# Side-chain edits in a minibinder against arsenate reductase

The binder covered an arginine-rich surface of bacterial arsenate reductase, formed mostly by loops and partly by a helix. It was an 80-residue helical minibinder.

Target sequence: MTTITIYHNPRCSKSRAALAILKEKGHTANIIEYLKQGVSEQEIQQLLNQLDLSIADILRQNEDYYKTHKLNTIIDEKSLINHLIQAPKLLQRPIVIYNNKAIIARPPERVLEIL

Starting binder sequence: NKEKAEKEFKAKMYKLFEKKVDEMGVTEAQKKDLRLMFEDELVDFIQDIFYPGKYTGEELFEMMTKELIALLEEFKKANQ

Computed backbone of the complex, before any changes:
Amino acid sequence: MTTITIYHNPRCSKSRAALAILKEKGHTANIIEYLKQGVSEQEIQQLLNQLDLSIADILRQNEDYYKTHKLNTIIDEKSLINHLIQAPKLLQRPIVIYNNKAIIARPPERVLEIL
Amino acid sequence: NKEKAEKEFKAKMYKLFEKKVDEMGVTEAQKKDLRLMFEDELVDFIQDIFYPGKYTGEELFEMMTKELIALLEEFKKANQ
Repeated sequence: MTTITIYHNPRCSKSRAALAILKEKGHTANIIEYLKQGVSEQEIQQLLNQLDLSIADILRQNEDYYKTHKLNTIIDEKSLINHLIQAPKLLQRPIVIYNNKAIIARPPERVLEIL
Repeated sequence: NKEKAEKEFKAKMYKLFEKKVDEMGVTEAQKKDLRLMFEDELVDFIQDIFYPGKYTGEELFEMMTKELIALLEEFKKANQ
């Protein structure tokens, strides 16, 4: 049994589908419901490193928060990370982590890429 | 004007959501959950499919309607 972590939003169909694929393949996932737990700066920094993506790449740009706070005008990584901490809904999902690598499973079948 | 088109599209989709959910006869709590799930899906659809501009308004409506129906069917199955 190997440990796979999924940053999960049960209201997101892609997130539910990714988790279902992991279960079908025989994996028991460590589920992080980030909307309930929040995300720390340390977690975000680790996710960016494991994904090999910028903070801008992991923000949901059509969220009301993104628009009202004009996040498109912010270049500073630390400022964007602080906004993500304040509004976890901004986090793109699902994020699946295995063996110190991460992917955003959109489409959900992308989970197969890191297994 | 993409912003105006987005607002009109969203209004049309919410109207369809209300109609289909009312036909299901769910509780108010269930309707609230469905609305939150639908809103979350709509945010993604606008960003990923609507804004790239590859589809007509009719195609966009059909595609998002299929997503709504799939959501409602999944909900029905989970609550049997």

All structures and outcomes were computed, so each change in binding described here is a prediction and not a measurement.

Helix 2 of the binder supplied most of the starting interface. Its Leu36 and Met37 lay against target Arg11, and its Glu41 hydrogen-bonded to target Ser13. Binder Asp40, Asp44 and Asp48 faced a cluster of target arginines (Arg60, Arg93 and Arg106), while Val43, Ile46 and Gln47 met the loop around target Asn62. From helices 1 and 3, Glu6 and Glu74 formed salt bridges with target Lys67 and Arg16, respectively. Each design was made from, and compared with, the best one so far, termed the parent.

## L16E

L16E left predicted binding about the same, and the parent was kept. Neither leucine nor glutamate at this helix 1 position made a lasting contact with the target, which probably explains why the added charge was tolerated.

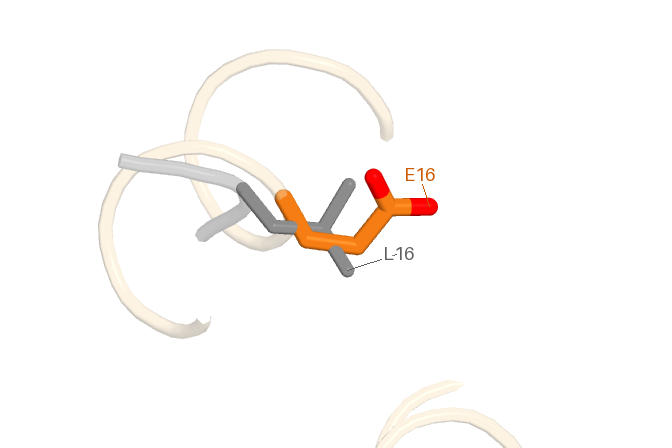
L16E, with the old side chain in gray and the new in orange; target residues, blue in close-ups, are too distant to appear here. The close-ups each come from a single predicted structure, whose polar contacts are dashed; some don't hold up in repeat predictions, and the text doesn't count them.

## E41D

E41D was favored by the calculation and was carried forward. Like the glutamate, Asp41 hydrogen-bonded to the backbone and side chain of target Ser13. Its neighbor Asp40 gained a hydrogen bond to target Asn9 and contact with Arg11, suggesting that the shorter side chain let helix 2 settle more closely.

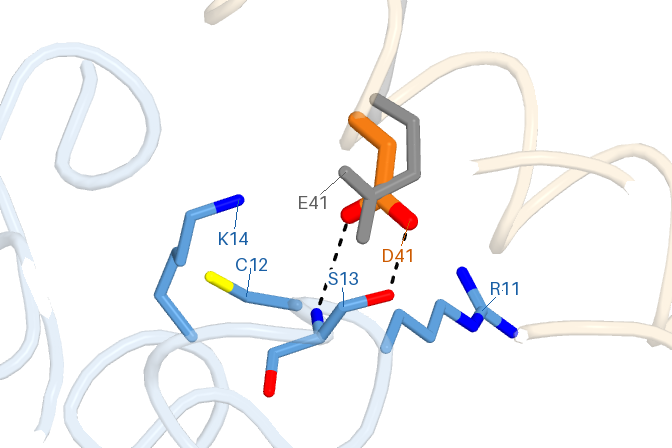
E41D with target Arg11, Cys12, Ser13 and Lys14.

## I46L/E74N

I46L/E74N scored below the parent and was discarded. Leu46 still rested against target Asn62, but Asn74 lost the salt bridge to target Arg16, and binder Gln47 no longer nestled against target Gln61. The lost charge pair is a plausible cause, although the edits were not separated.

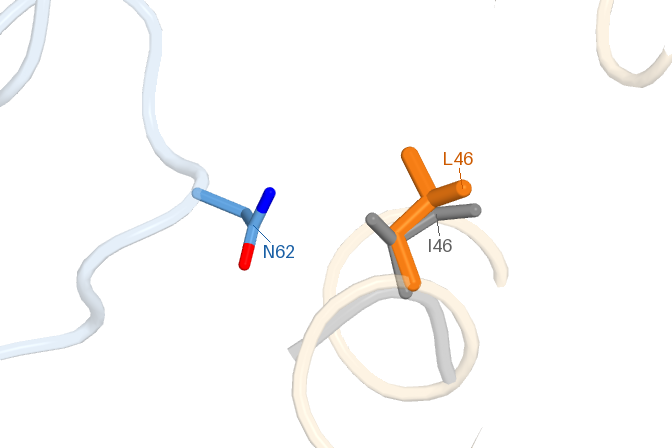
I46L beside target Asn62.

## D44A

Predicted binding was far weaker with D44A, which was not retained. Asp44 had formed salt bridges with target Arg60, Arg93 and Arg106, whereas alanine only grazed Arg60 and Arg106. Binder Asp40 also lost its bonds to Arg60, so the carboxylate at position 44 may both offset the cluster's positive charge and organize neighboring contacts.

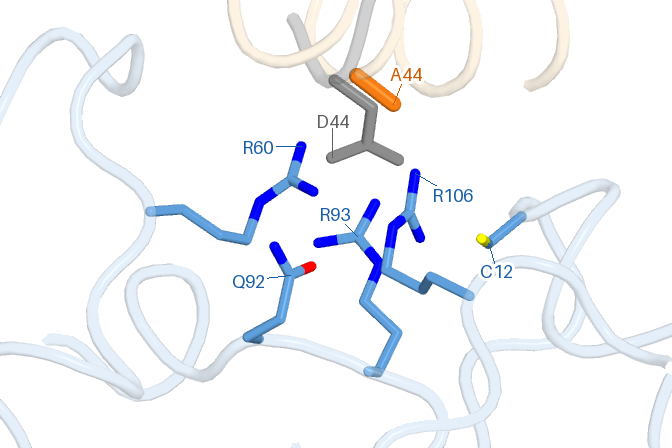
D44A among target Arg60, Arg93 and Arg106.

## D22E/L71M

D22E/L71M scored level with the parent and did not replace it. Position 22, on helix 1, had no stable target contact with either acid. On helix 3, Leu71 had brushed target Ser13 and Arg16, and methionine brushed only Arg16. Binder Glu74 gained closer contact with that arginine, without evident benefit.

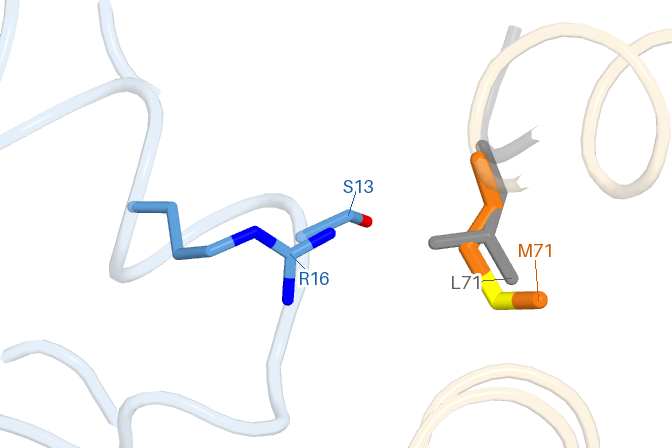
L71M near target Ser13 and Arg16.

## L71H

L71H gave a poorer predicted binder and was dropped. Histidine sat more firmly against target Ser13 than leucine had, but binder Asp40 lost its packing with target Arg11, as did binder Val43 with target Glu63. The rigid ring may have made its own contact at the expense of the seating of helix 2.

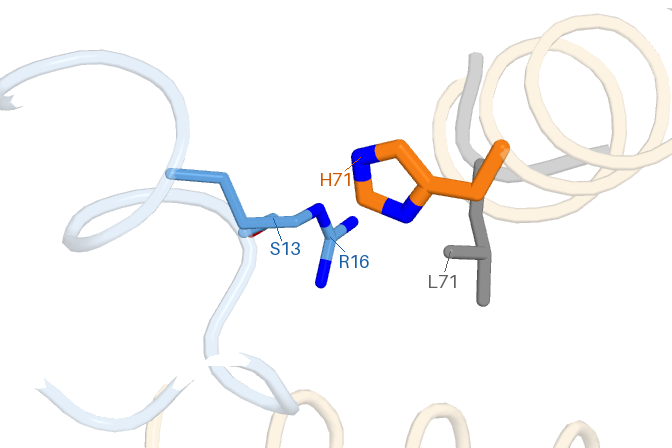
L71H near target Ser13 and Arg16.

## D40E

D40E was superior by the score and became the parent. Glu40 kept the hydrogen bond to target Asn9, the contact with Arg11 and the salt bridges to Arg60 and Arg93, and it also reached Cys12. The backbone hydrogen bond with Arg60 and binder Val43's contact with target Glu63 were lost. The extra methylene probably let the acid fit this site better.

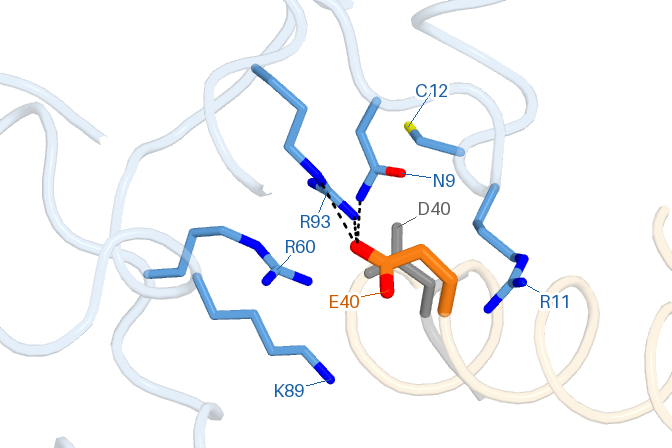
D40E with target Asn9, Arg11, Cys12, Arg60 and Arg93.

## D33R/E40Q

D33R/E40Q was strongly disfavored by the calculation, so the parent stood. Arg33, on helix 2, lost the aspartate's faint contact with target Arg11. Gln40 hydrogen-bonded to target Asn9 and Arg93 but gave up the salt bridges and the Cys12 contact. Both edits made the binder less negative opposite a positive surface, and their shares of the loss were unresolved.

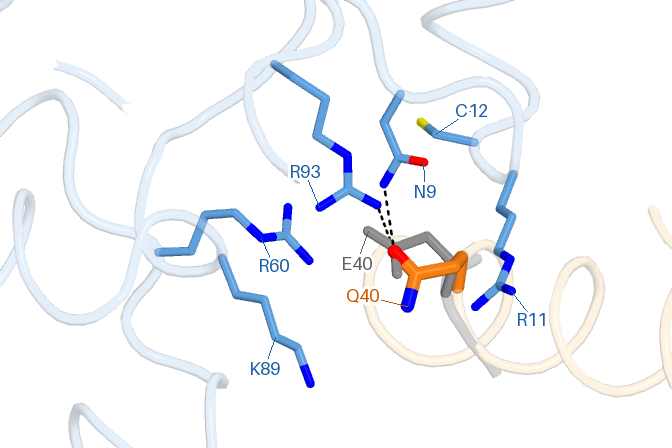
E40Q with target Asn9, Arg11, Cys12, Arg60 and Arg93.

## E40L

E40L weakened predicted binding and was set aside. Leucine preserved only the contact with target Arg11, losing those with Asn9, Cys12, Arg60 and Arg93. Nonpolar bulk apparently could not stand in for a carboxylate in so polar a site.

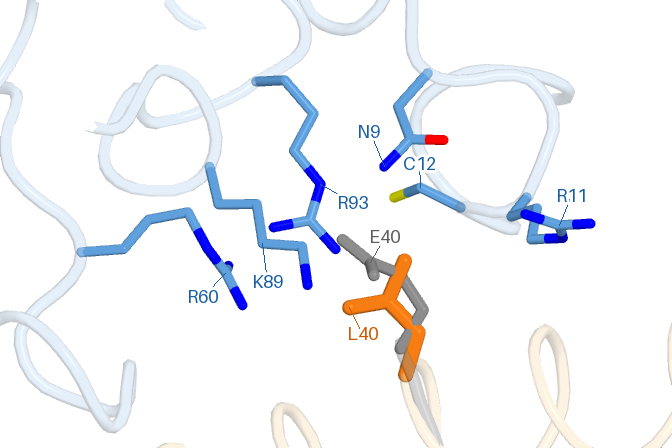
E40L with target Asn9, Arg11, Cys12, Arg60 and Arg93.

## D41W

D41W scored far below the parent and was rejected. Tryptophan made only glancing contact with target Ser13, without the aspartate's hydrogen bonds, and binder Glu40 lost contact with target Cys12. The large indole was presumably a poor match for a site suited to a compact hydrogen-bond acceptor.

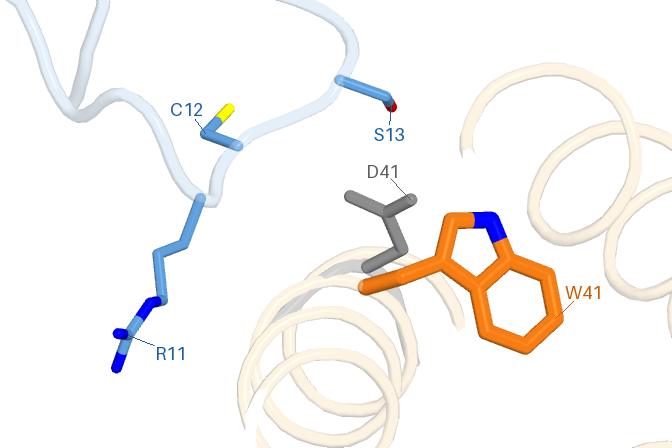
D41W beside target Arg11, Cys12 and Ser13.

## I46T

The calculation was indifferent to I46T, and the parent remained. Isoleucine had lain against target Asn62, which the smaller threonine scarcely reached. That contact therefore seemed to contribute little.

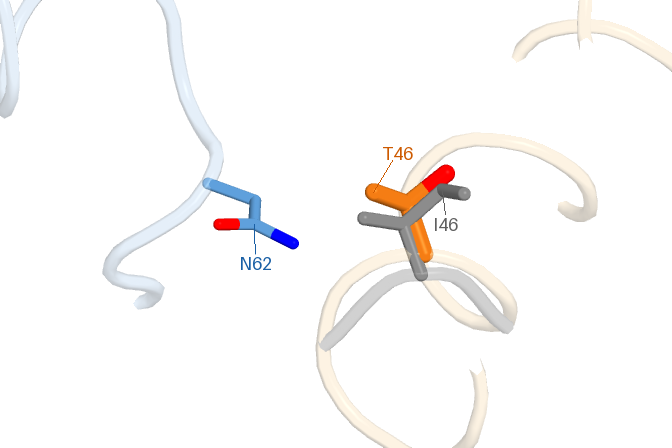
I46T beside target Asn62.

## Q47G/D48E

Q47G/D48E was a better predicted binder, and both edits were carried forward. Glycine gave up the hydrogen bonds from Gln47 to the backbone of target Gln61 and Asn62, while Glu48 maintained the salt bridge to target Arg106. These contacts do not explain the gain, and neither edit was tested alone.

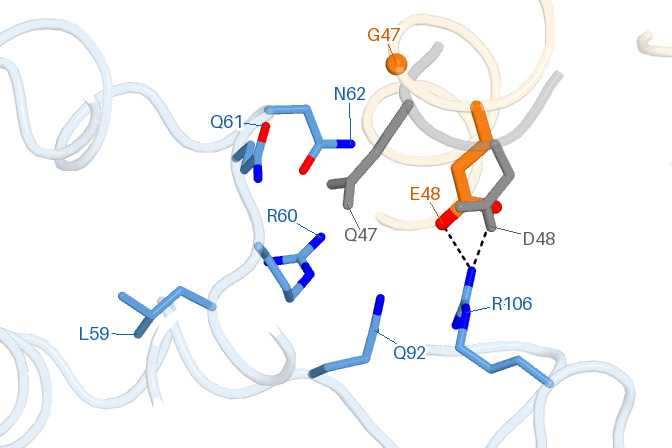
Q47G/D48E with target Arg60, Gln61, Asn62 and Arg106.

## L71E

L71E was inferior by the score and was not kept. Glutamate turned a marginal contact with target Arg16 into a salt bridge, so the contacts alone do not account for the loss. One possibility is that it competed with binder Glu74, which already paired with that arginine.

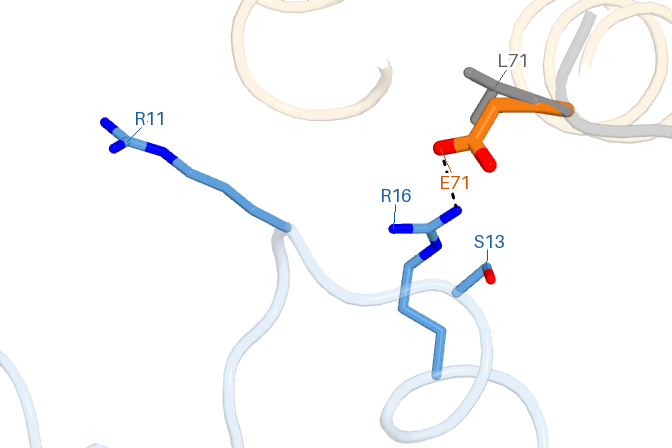
L71E with target Arg11, Ser13 and Arg16.

## D41Y

With D41Y, predicted binding was much weaker, and the parent was retained. Tyrosine skimmed target Ser13 and Lys14 and lacked the hydrogen bonds to Ser13. Renewed contact between binder Ile46 and target Asn62 did not compensate. As with tryptophan, an aromatic ring appeared unable to replace the small acid.

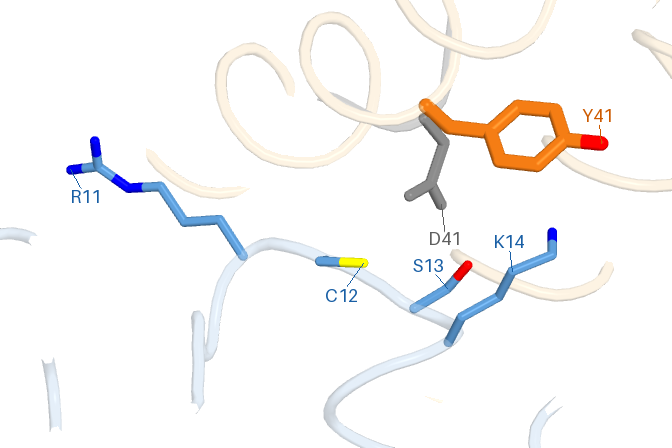
D41Y with target Arg11, Cys12, Ser13 and Lys14.

## E40Q/D41P

E40Q/D41P was a far poorer predicted binder and was discarded. It could not be placed reliably on the target, so its contacts were unknown. Glutamine removed the charge that had paired with target Arg60 and Arg93, while proline removed the group that had bonded to Ser13 and may have distorted helix 2.

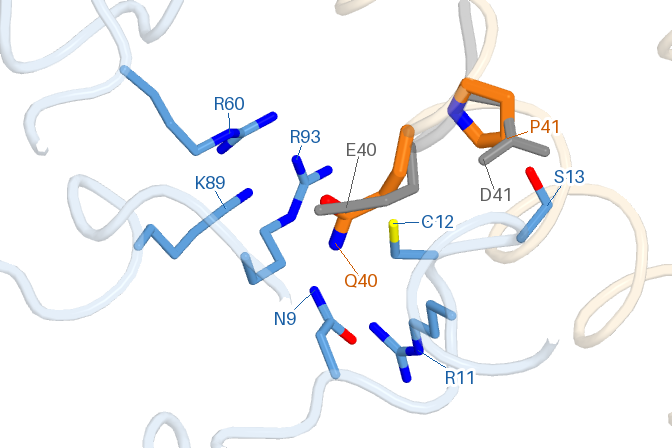
E40Q/D41P laid onto the parent's pose, with target Asn9, Ser13, Arg60 and Arg93.

## D44T

The calculation disfavored D44T, and Asp44 stayed. Threonine hydrogen-bonded to target Arg60 and Arg93, in place of salt bridges to those residues and Arg106. Binder Glu40 also lost its bridge to Arg60, and Val43 its contact with target Asn62. Together with D44A, this suggested that position 44 needed a charge as well as polarity.

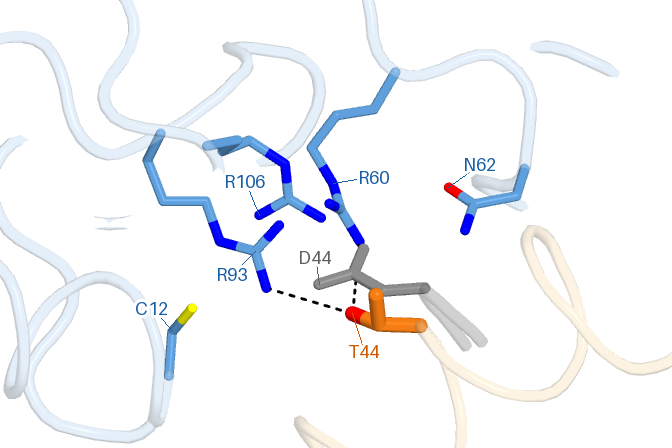
D44T with target Asn62, Arg60, Arg93 and Arg106.

## E40D/E74P

E40D/E74P was far inferior by the score and was dropped. Asp40 retained target Arg11 and Arg93 but lost Asn9, Cys12 and Arg60. Pro74 lost the salt bridge and packing with target Arg16 and, lacking a backbone amide hydrogen, may have disturbed helix 3. Either edit could have contributed.

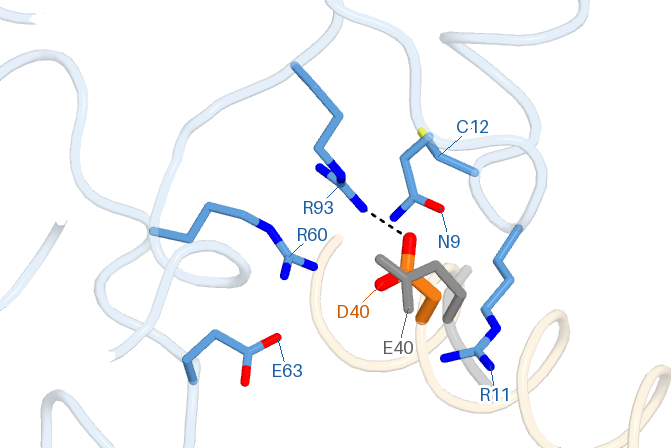
E40D with target Asn9, Arg11, Cys12, Arg60, Glu63 and Arg93.

## D41E/L71M

D41E/L71M scored far below the parent, which was kept. Glu41 still hydrogen-bonded to target Ser13 and now also pressed against it, while Met71, like leucine, only brushed target Arg16. Such small changes do not readily explain the size of the loss. The longer acid is the likelier cause, since E41D had been favored alone and L71M had been tolerated alongside D22E.

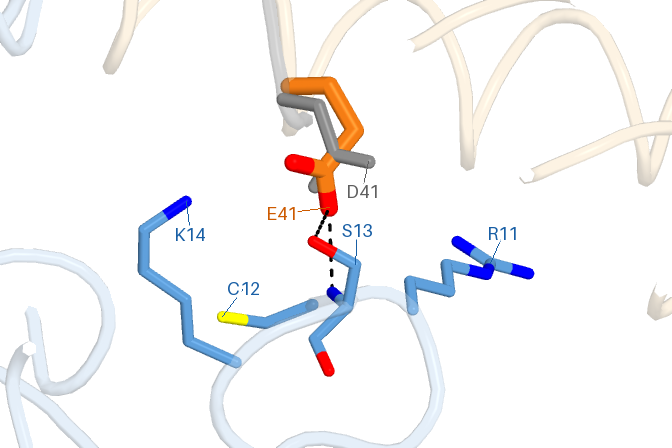
D41E with target Arg11, Cys12, Ser13 and Lys14.

## E40D

E40D alone gave weaker predicted binding and was not adopted. Aspartate held on to target Asn9, Arg11 and Arg93 but lost the Cys12 contact and the Arg60 salt bridge, consistent with insufficient reach. Both acids lay near the like-charged target Glu63. The loss was smaller than with E40D/E74P, implying that the proline had carried its own cost.

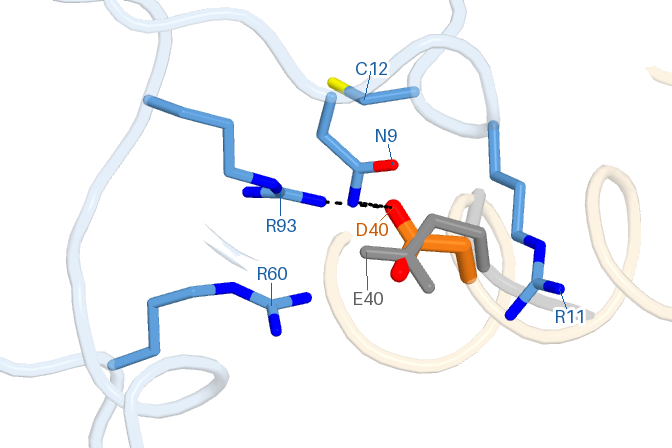
E40D with target Asn9, Arg11, Cys12, Arg60 and Arg93.

## D40E/E41D/Q47G/D48E

The best design overall combined D40E/E41D/Q47G/D48E. It scored far above the starting binder, and its interface was predicted with confidence.

Final binder sequence: NKEKAEKEFKAKMYKLFEKKVDEMGVTEAQKKDLRLMFEEDLVDFIGEIFYPGKYTGEELFEMMTKELIALLEEFKKANQ

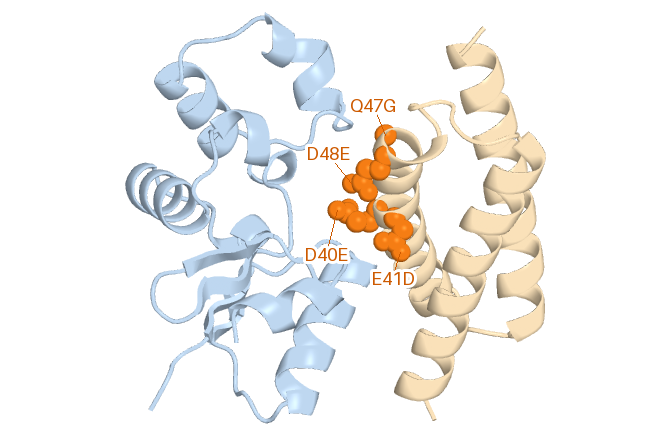
The final complex, with the target in pale blue, the binder in pale orange and side chains that differ from the start as orange spheres.

Against this target, the predictions favored an acidic face on helix 2, with each acid matched in length to its site. Binder position 40 was best served by glutamate, which reached target Asn9, Arg11, Cys12, Arg60 and Arg93. Position 41 favored the shorter aspartate, hydrogen-bonded to target Ser13, and position 44 an aspartate paired with target Arg60, Arg93 and Arg106.

Around this core, binder Glu48 paired with target Arg106 and Glu74 with target Arg16, although neither position was edited in isolation. The nonpolar Leu36, Met37 and Val43 covered target Arg11 and Asn62 but were never varied. Binder positions 16, 22 and 46 tolerated substitution, and position 71 fared better with leucine or methionine than with histidine or glutamate. The predictions argued against neutral residues at 40 or 44, aromatic or longer side chains at 41 and, on the evidence of paired edits only, prolines in the contacting helices or loss of the acid at 74.